# Side-chain chemistry at a nanobody interface with a pentapeptide repeat protein

A surface rich in arginine and lysine poses an awkward chemical problem. Its charged groups are well solvated and sit on flexible side chains, so a binder has to pay for displacing their water and holding them still. The site studied here, on a bacterial pentapeptide repeat-containing protein, was such a surface, formed mostly by loops and interspersed with other polar and nonpolar residues.

Target sequence: MNKPVIKPDPLYQLLRNEDIKSFNEQRHKMDTSDLQSGDYRGRDLRNMDAEGLDFRDSYFRNADLSGIDFRNTNLEGASLLDAKLSGTYFPKELSAQEIRLSLETGTRLRYTEEP

Starting nanobody (VHH) sequence: QVQLQESGGGLVQPGGSLRLSCAASGFTFSSEIMSWVRQAPGKGLEVVSDIYPDPNFIYYADSVRGRFTISRDNAKNTLYLQMNSLKPEDTAVYYCAKDDGGDNIDELEYRGPGTQVTVSS

This is the structural model for those sequences.
Amino acid sequence: MNKPVIKPDPLYQLLRNEDIKSFNEQRHKMDTSDLQSGDYRGRDLRNMDAEGLDFRDSYFRNADLSGIDFRNTNLEGASLLDAKLSGTYFPKELSAQEIRLSLETGTRLRYTEEP
Amino acid sequence: QVQLQESGGGLVQPGGSLRLSCAASGFTFSSEIMSWVRQAPGKGLEVVSDIYPDPNFIYYADSVRGRFTISRDNAKNTLYLQMNSLKPEDTAVYYCAKDDGGDNIDELEYRGPGTQVTVSS
């Protein structure tokens, strides 16, 4: 059973505490981050620089993701139940229907795997 | 062996207040994320509020923010929901739930039988 994880990773902790300014500054100073399978539920993450991040299998139930540019972010397996998505950009691998399904029912996002 | 029992529901007029309680047993209450979830007539489940072991991490649905307050008493293994300024749209069965790590609210395994809240003139 996969569970949301409160991770010790310093960058994760900045997001968990909604310190997005520090996150955006510090993410470029670290060689690695461990953001997968993380519990981000209910967090206000607006203004996050998501470029190149790996959020696979993460939990965004009720998170505010409005305006975030996820086009170069790995969101495979993440869930979005009741998240706020106004103005949010998604990777091309995710159809509008897949995003809506996750938003409404909490299913994990499935990438379109056209070879 | 997880047991959750809600109480404190009832009939109240619009603008009124109720305080829901949830008695918990069979797990380490202080270490768990706890939730209030409601189901209005003919509707699916809606997460009303979450409270984490660190009480600085609280979530409220927009529909209740500013009117409802979640709290916990770890010494008594009890979860609370103070509901103020109640509206007819708050009419629902309210469930206390232990987070089970699922990402689909409709499949919560650990919740109580619920307590009915009816807001009507």

Binding was never measured, and all the structures and outcomes described here came from computational prediction. Residues are numbered sequentially along each chain, without an antibody numbering scheme.

The nanobody met the target mainly through its CDR2 and CDR3 loops, with help from the framework. Each variant was made from the best design so far, called the incumbent, and compared with it. The starting design held that role first, and substitutions were carried forward only where stated.

1. With asparagine in place of the binder's Tyr59, the variant was predicted to roughly match the incumbent. This CDR2 tyrosine had rested against the target's Gly42 and Asn62 and hydrogen-bonded to the latter, whereas asparagine only grazed target Arg16, Arg41 and Arg43. Elsewhere, binder Asp103 gained a salt bridge to target Arg61, and binder Ile105 lost contact with target Leu81. The gains and losses may have cancelled.

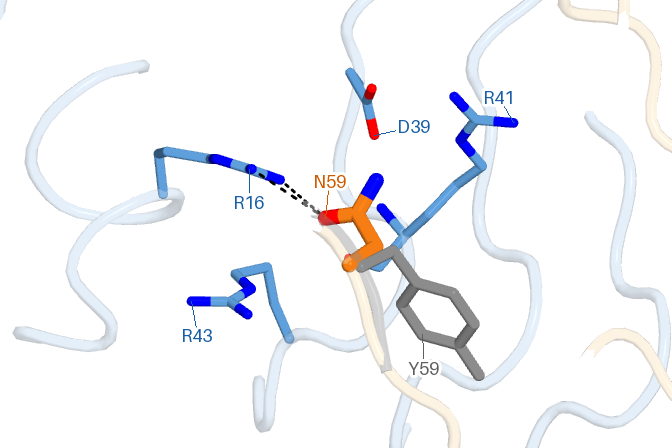
Asparagine (orange) in place of binder Tyr59 (gray), with target Arg16, Asp39, Arg41 and Arg43 in blue and the old binder laid onto the new pose. The close-ups each come from a single predicted structure, whose polar contacts are dashed; the text follows the consensus of the predictions, so the two can differ.

2. The variant with tyrosine in place of Asn104, in CDR3, was predicted to bind about as well as the incumbent. Asparagine had only brushed the target's Thr105, while tyrosine lay against the target's Arg61 and hydrogen-bonded to it. The added contacts brought no clear advantage, perhaps because they only repaid the cost of desolvating and ordering the side chains.

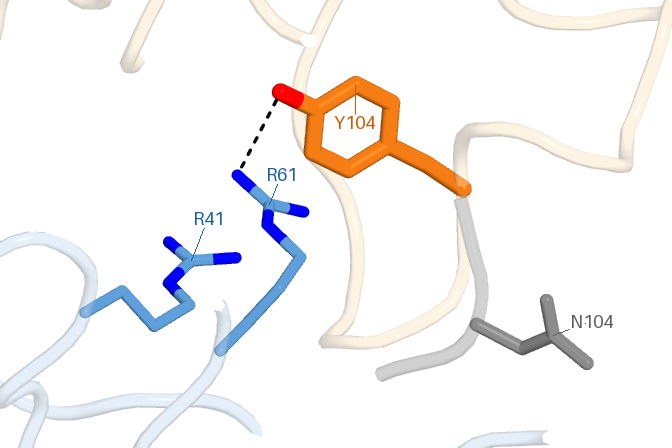
Tyrosine in place of Asn104, with target Arg41 and Arg61 and the old binder laid onto the new pose.

3. For tryptophan in place of Gly101, the computed verdict was impaired binding. This CDR3 glycine had lightly touched the target's Asn2, Lys3, Pro4 and Tyr59, and the variant could not be positioned reliably. Glycine fits tight spaces and allows unusual backbone angles, and either property could have mattered here.

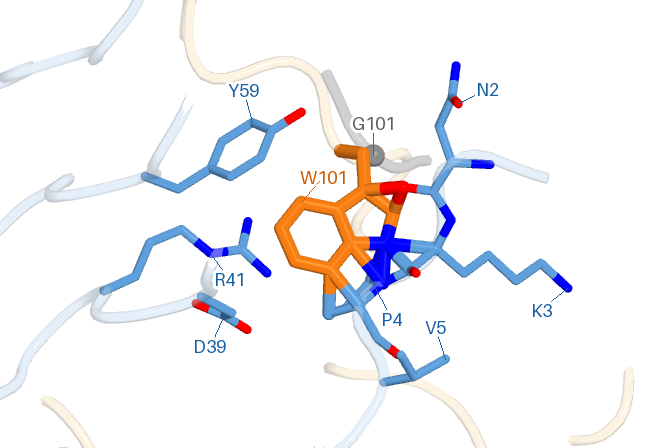
Tryptophan in place of Gly101, with target residues including Asn2, Lys3, Pro4 and Tyr59.

4. Lysine in place of Asp103, also in CDR3, compromised predicted affinity. Aspartate had sat against the target's Tyr59 and Ser79, and no dependable arrangement emerged for lysine. A long, positively charged side chain was plausibly unwelcome so near the target's Arg108.

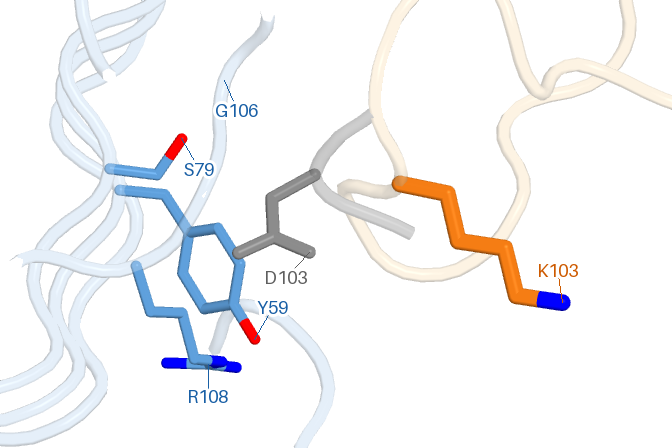
Lysine in place of Asp103, with target Tyr59, Ser79, Gly106 and Arg108.

5. With glutamate in place of Asp99, the modelled interaction suffered. The CDR3 aspartate had formed a salt bridge with the target's Arg41, but the contacts of glutamate remained uncertain. Because glutamate keeps the charge and adds only a methylene group, the result suggested that this pairing depended on reach and geometry as well as charge.

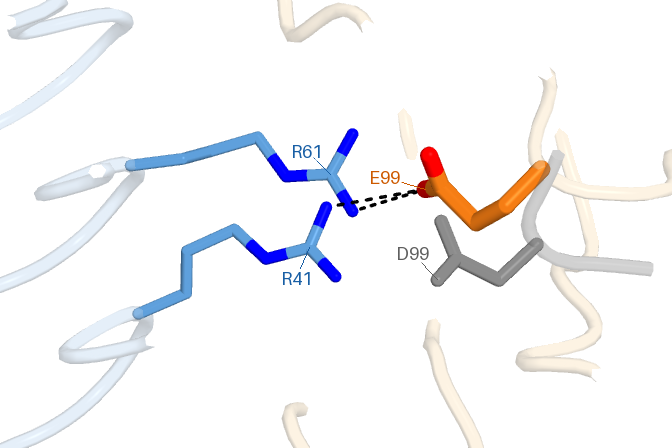
Glutamate in place of Asp99, with target Arg41 and Arg61.

6. Lysine in place of Tyr52 brought a decline from the incumbent in predicted affinity. The CDR2 tyrosine had pressed against the target's Asp39 and hydrogen-bonded to it. Lysine could in principle pair with that aspartate, yet the variant had no trustworthy binding geometry. A flexible cation was probably a poor substitute for a rigid ring among the neighbouring target arginines.

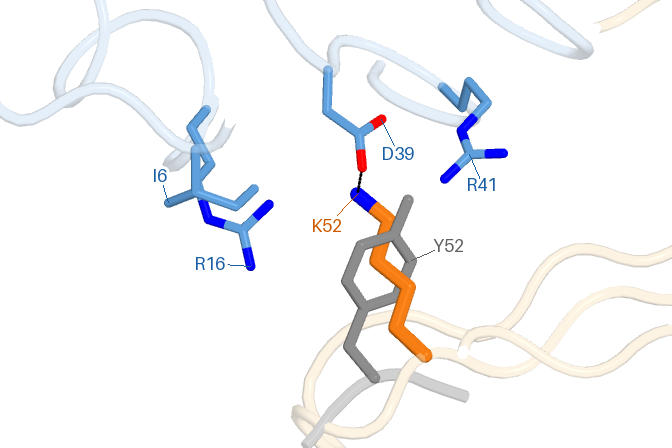
Lysine in place of Tyr52, with target Ile6, Arg16, Asp39 and Arg41.

7. With tyrosine in place of Ile105, in CDR3, the variant was predicted to outperform the incumbent. Isoleucine had leaned on the target's Leu81. Tyrosine kept that contact, lay against target Arg61 and hydrogen-bonded to target Asn62 and Asp82, so a ring with a polar tip appeared to suit this mixed patch. The backbone of binder Ile58 also gained a hydrogen bond to target Arg43, while binder Val47 lost its contact with Arg61 and binder Tyr59 its hydrogen bond to Asn62. This variant became the incumbent.

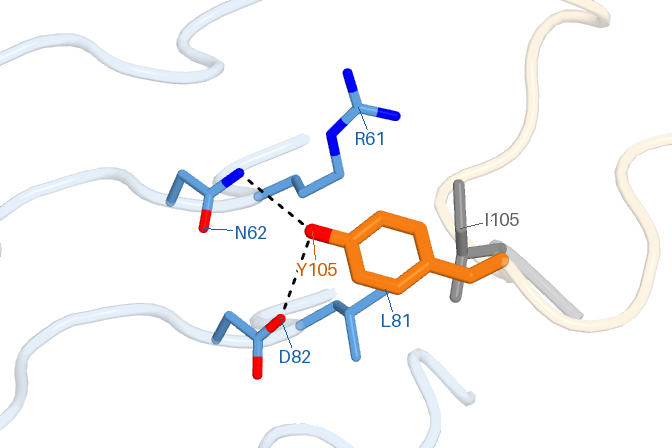
Tyrosine in place of Ile105, with target Arg61, Asn62, Leu81 and Asp82.

8. The variant with tyrosine in place of Asp106 was predicted to bind far worse. This CDR3 aspartate had made no persistent contact with the target, and the variant could not be placed with confidence, so contacts did not explain the loss. The aspartate may have supported the loop's shape or contributed useful negative charge from a distance.

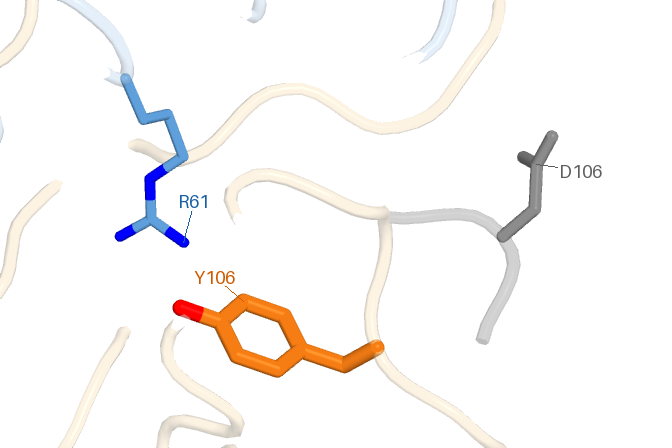
Tyrosine in place of Asp106, with target Arg61 and the variant laid onto the earlier design's pose.

9. When glutamate in place of Asp99 was introduced alongside Tyr105, the computed verdict was severely impaired binding. Aspartate had still been paired with the target's Arg41, and glutamate again yielded no reliable structure. A loss in both backgrounds strengthened the inference that this position needed the shorter acid.

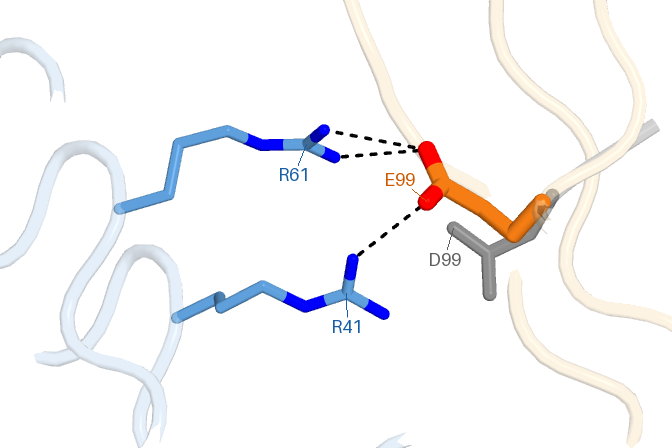
Glutamate in place of Asp99, shown with the target's Arg41 and Arg61.

10. Aspartate in place of the binder's Tyr59, together with lysine in place of Asp103, greatly compromised predicted affinity. The tyrosine had covered target Gly42 and Asn62. Asp103 had contacted the target's Tyr59, Arg61, Ser79 and Leu81, with a hydrogen bond to Ser79. Neither new side chain could be located with assurance. Lysine had already been unfavorable alone, making it a likely contributor, but the effect of aspartate at position 59 was not isolated.

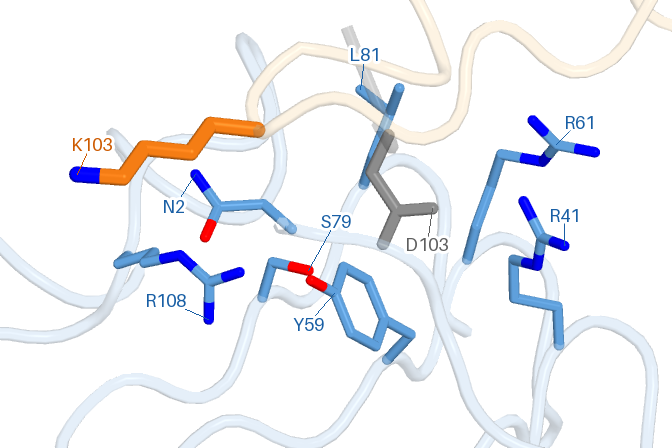
Lysine in place of Asp103, with target residues including Tyr59, Arg61, Ser79 and Leu81 and the variant laid onto the earlier design's pose.

11. With tyrosine in place of Gly101, the modelled interaction suffered. Where glycine had skimmed the target's Asn2, Lys3, Pro4 and Tyr59, the ring settled against target Met1 and Lys3. Chain ends are often mobile, so packing there may have offered too little to offset the loss of glycine's compactness or backbone freedom.

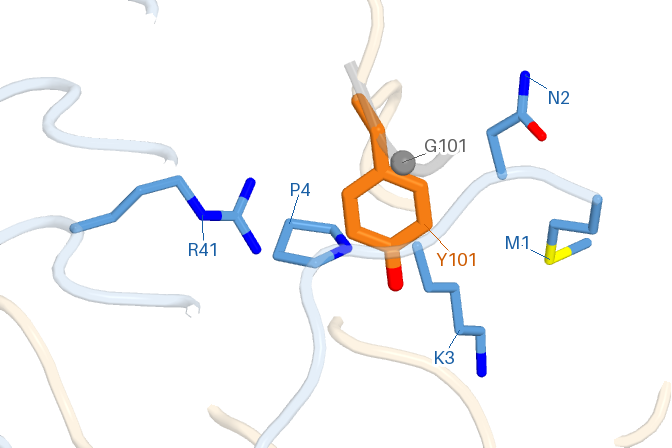
Tyrosine in place of Gly101, with target Met1, Asn2, Lys3, Pro4 and Arg41.

12. Glutamine in place of Gly101, combined with phenylalanine in place of Asp103, brought a steep decline in predicted affinity. Glycine had lain beside the target's N-terminus and aspartate had hydrogen-bonded to target Ser79, but the new contacts were unresolved. Added bulk in CDR3 could have been responsible, although the pair could not show how phenylalanine would have fared alone.

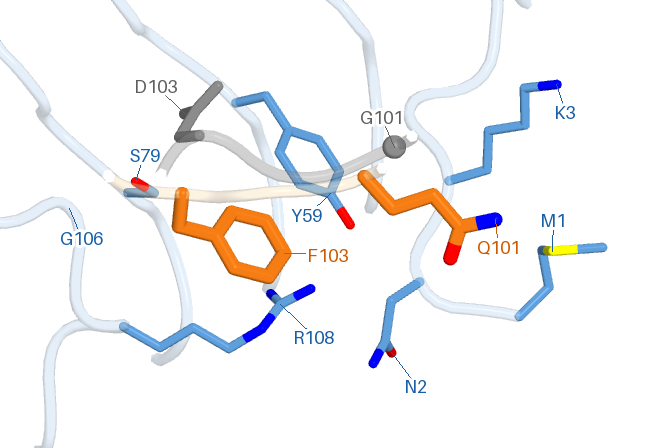
Glutamine in place of Gly101 and phenylalanine in place of Asp103, with target residues including Asn2, Lys3, Tyr59 and Ser79.

13. Against a variant with glutamate in place of Tyr105, the incumbent was predicted to be much the better binder. Tyrosine had packed against target Arg61 and Leu81 and hydrogen-bonded to target Asn62 and Asp82, whereas glutamate found no well-defined position. Isoleucine and tyrosine both offered Leu81 a nonpolar surface. Glutamate probably offered too little, and Asp82 may have repelled it.

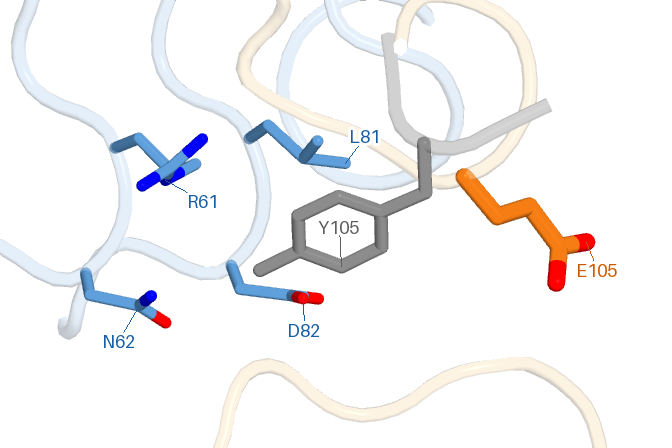
Glutamate in place of Tyr105, with target Arg61, Asn62, Leu81 and Asp82 and the variant laid onto the earlier design's pose.

14. The variant with aspartate in place of both Glu32 and Gly101 was predicted to bind far worse. Glu32, in CDR1, had formed a salt bridge with the target's Lys3, which Gly101 also approached. The new complex was too uncertain to interpret. The shorter acid might have fallen short of Lys3, or losing glycine might have disturbed CDR3, and the effects could not be separated.

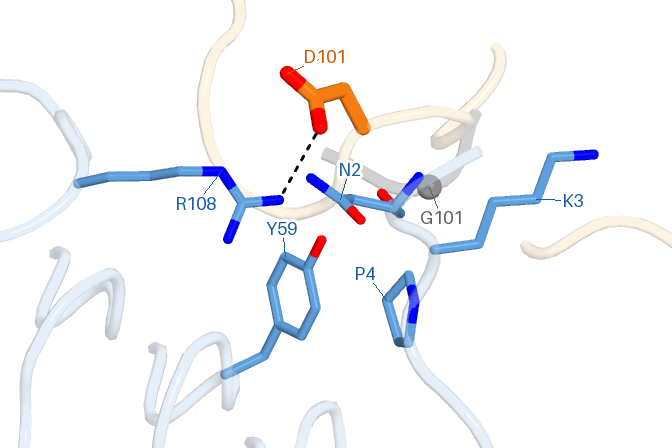
Aspartate in place of Gly101, with target Asn2, Lys3, Pro4, Tyr59 and Arg108.

15. For alanine in place of Gly101, the computed verdict was impaired binding. Glycine's glancing contacts with the target's N-terminus gave way to an uncertain placement. Alanine adds only a methyl group, so large side chains were not the whole problem. Together with the tryptophan and tyrosine results, this suggested a backbone conformation or close approach best served by glycine.

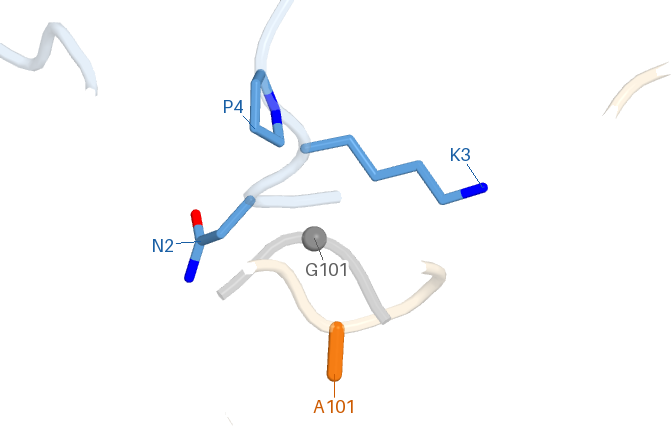
Alanine in place of Gly101, with target Asn2, Lys3 and Pro4 and the variant laid onto the earlier design's pose.

16. Aspartate in place of Phe57, together with isoleucine in place of Tyr105, greatly boosted predicted affinity. In CDR2, phenylalanine had rested against the target's Arg16, and aspartate now formed a salt bridge with it. Isoleucine kept the contact with target Leu81 but gave up tyrosine's hydrogen bonds and its packing against target Arg61. With position 105 restored, this variant differed from the starting design only by Asp57, yet it surpassed a design that had already beaten the start. That comparison credited Asp57, probably because a complementary charge suited Arg16 better than a ring did. The variant became the incumbent, carrying Asp57 and Ile105 forward.

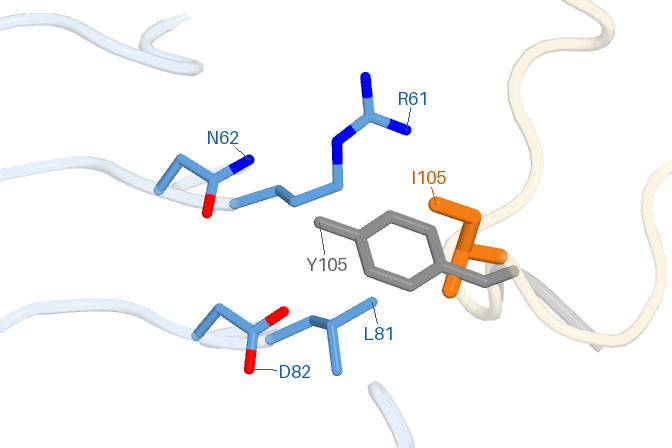
Isoleucine in place of Tyr105, with target Arg61, Asn62, Leu81 and Asp82.

17. With glutamate in place of Asp50, in CDR2, the modelled interaction was essentially unaffected. Either acid formed a salt bridge with the target's Arg61, and Asp50 was retained. This site apparently had room for the extra methylene group that position 99 had not tolerated, a reminder that how conservative a substitution is depends on its surroundings.

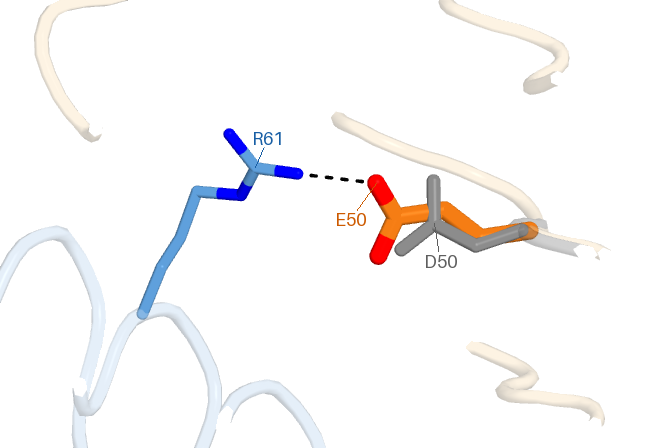
Glutamate in place of Asp50, with target Arg61.

18. Valine in place of Asp103 brought an improvement over the incumbent in predicted affinity. In this background, aspartate had contacted the target's Tyr59 and Ser79, with a hydrogen bond to Ser79 and a salt bridge to target Arg108. Valine gave up those polar interactions and nestled against target Tyr59, Ser79 and Gly106. A compact nonpolar group may have filled the space without the cost of desolvating a charge, which would also fit the earlier result with lysine. This variant became the incumbent.

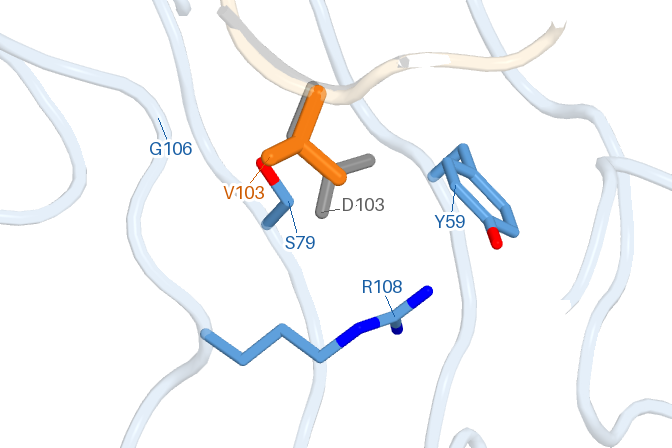
Valine in place of Asp103, with target Tyr59, Ser79, Gly106 and Arg108.

19. Against a variant with lysine in place of Tyr52, the incumbent was predicted to be by far the better binder. Here the tyrosine had lain against the target's Ile6, Arg16 and Asp39 while hydrogen-bonding to Asp39. Lysine again could not be placed reliably, consistent with a need for the ring's broad surface and its hydroxyl group.

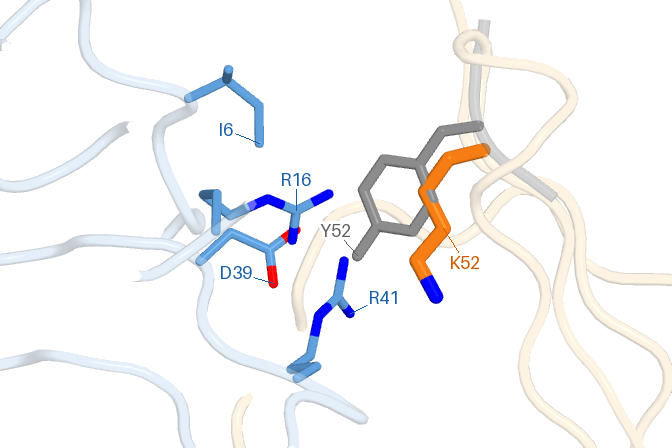
Lysine in place of Tyr52, shown with the target's Ile6, Arg16, Asp39 and Arg41.

The best design overall was variant 18, which was predicted to bind far better than the starting nanobody. It carried aspartate in place of Phe57 and valine in place of Asp103, and its interface was modelled with confidence.

Final sequence: QVQLQESGGGLVQPGGSLRLSCAASGFTFSSEIMSWVRQAPGKGLEVVSDIYPDPNDIYYADSVRGRFTISRDNAKNTLYLQMNSLKPEDTAVYYCAKDDGGVNIDELEYRGPGTQVTVSS

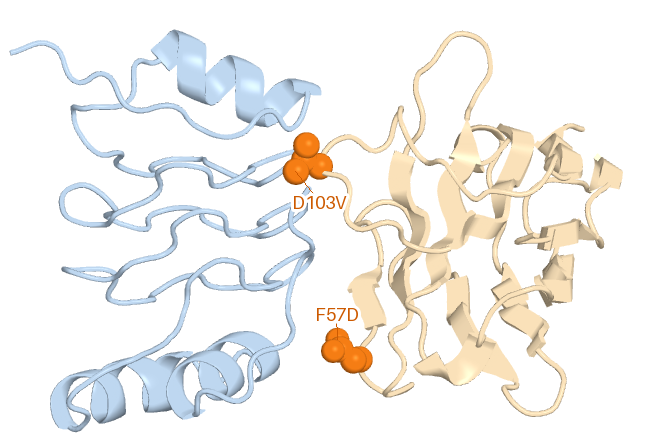
The whole final complex, with the target in pale blue, the binder in pale orange and the side chains that differ from the start as orange spheres.

The predictions favored a binder that met this target's basic residues with well-placed acids. Binder Asp50 paired with target Arg61, Asp57 with target Arg16, framework Asp62 with target Lys84, and Asp99 with target Arg41. Position 50 accepted either acid, whereas position 99 preferred aspartate. Hydrogen bonds also ran from the backbone of binder Ile58 to target Arg43 and from binder Asn104 to the backbone of target Thr105.

Between the charges, the predictions favored uncharged side chains that packed well: tyrosine at binder position 52, compact valine at 103, and isoleucine or tyrosine at 105 against target Leu81. Tyrosine was the better of those two when compared directly, but it was never combined with Asp57 or Val103. Binder positions 59 and 104 were more forgiving, accepting asparagine and tyrosine respectively. The changes to avoid, according to the predictions, were lysine at 52 or 103, glutamate at 99 or 105, tyrosine at 106, and the loss of glycine at 101.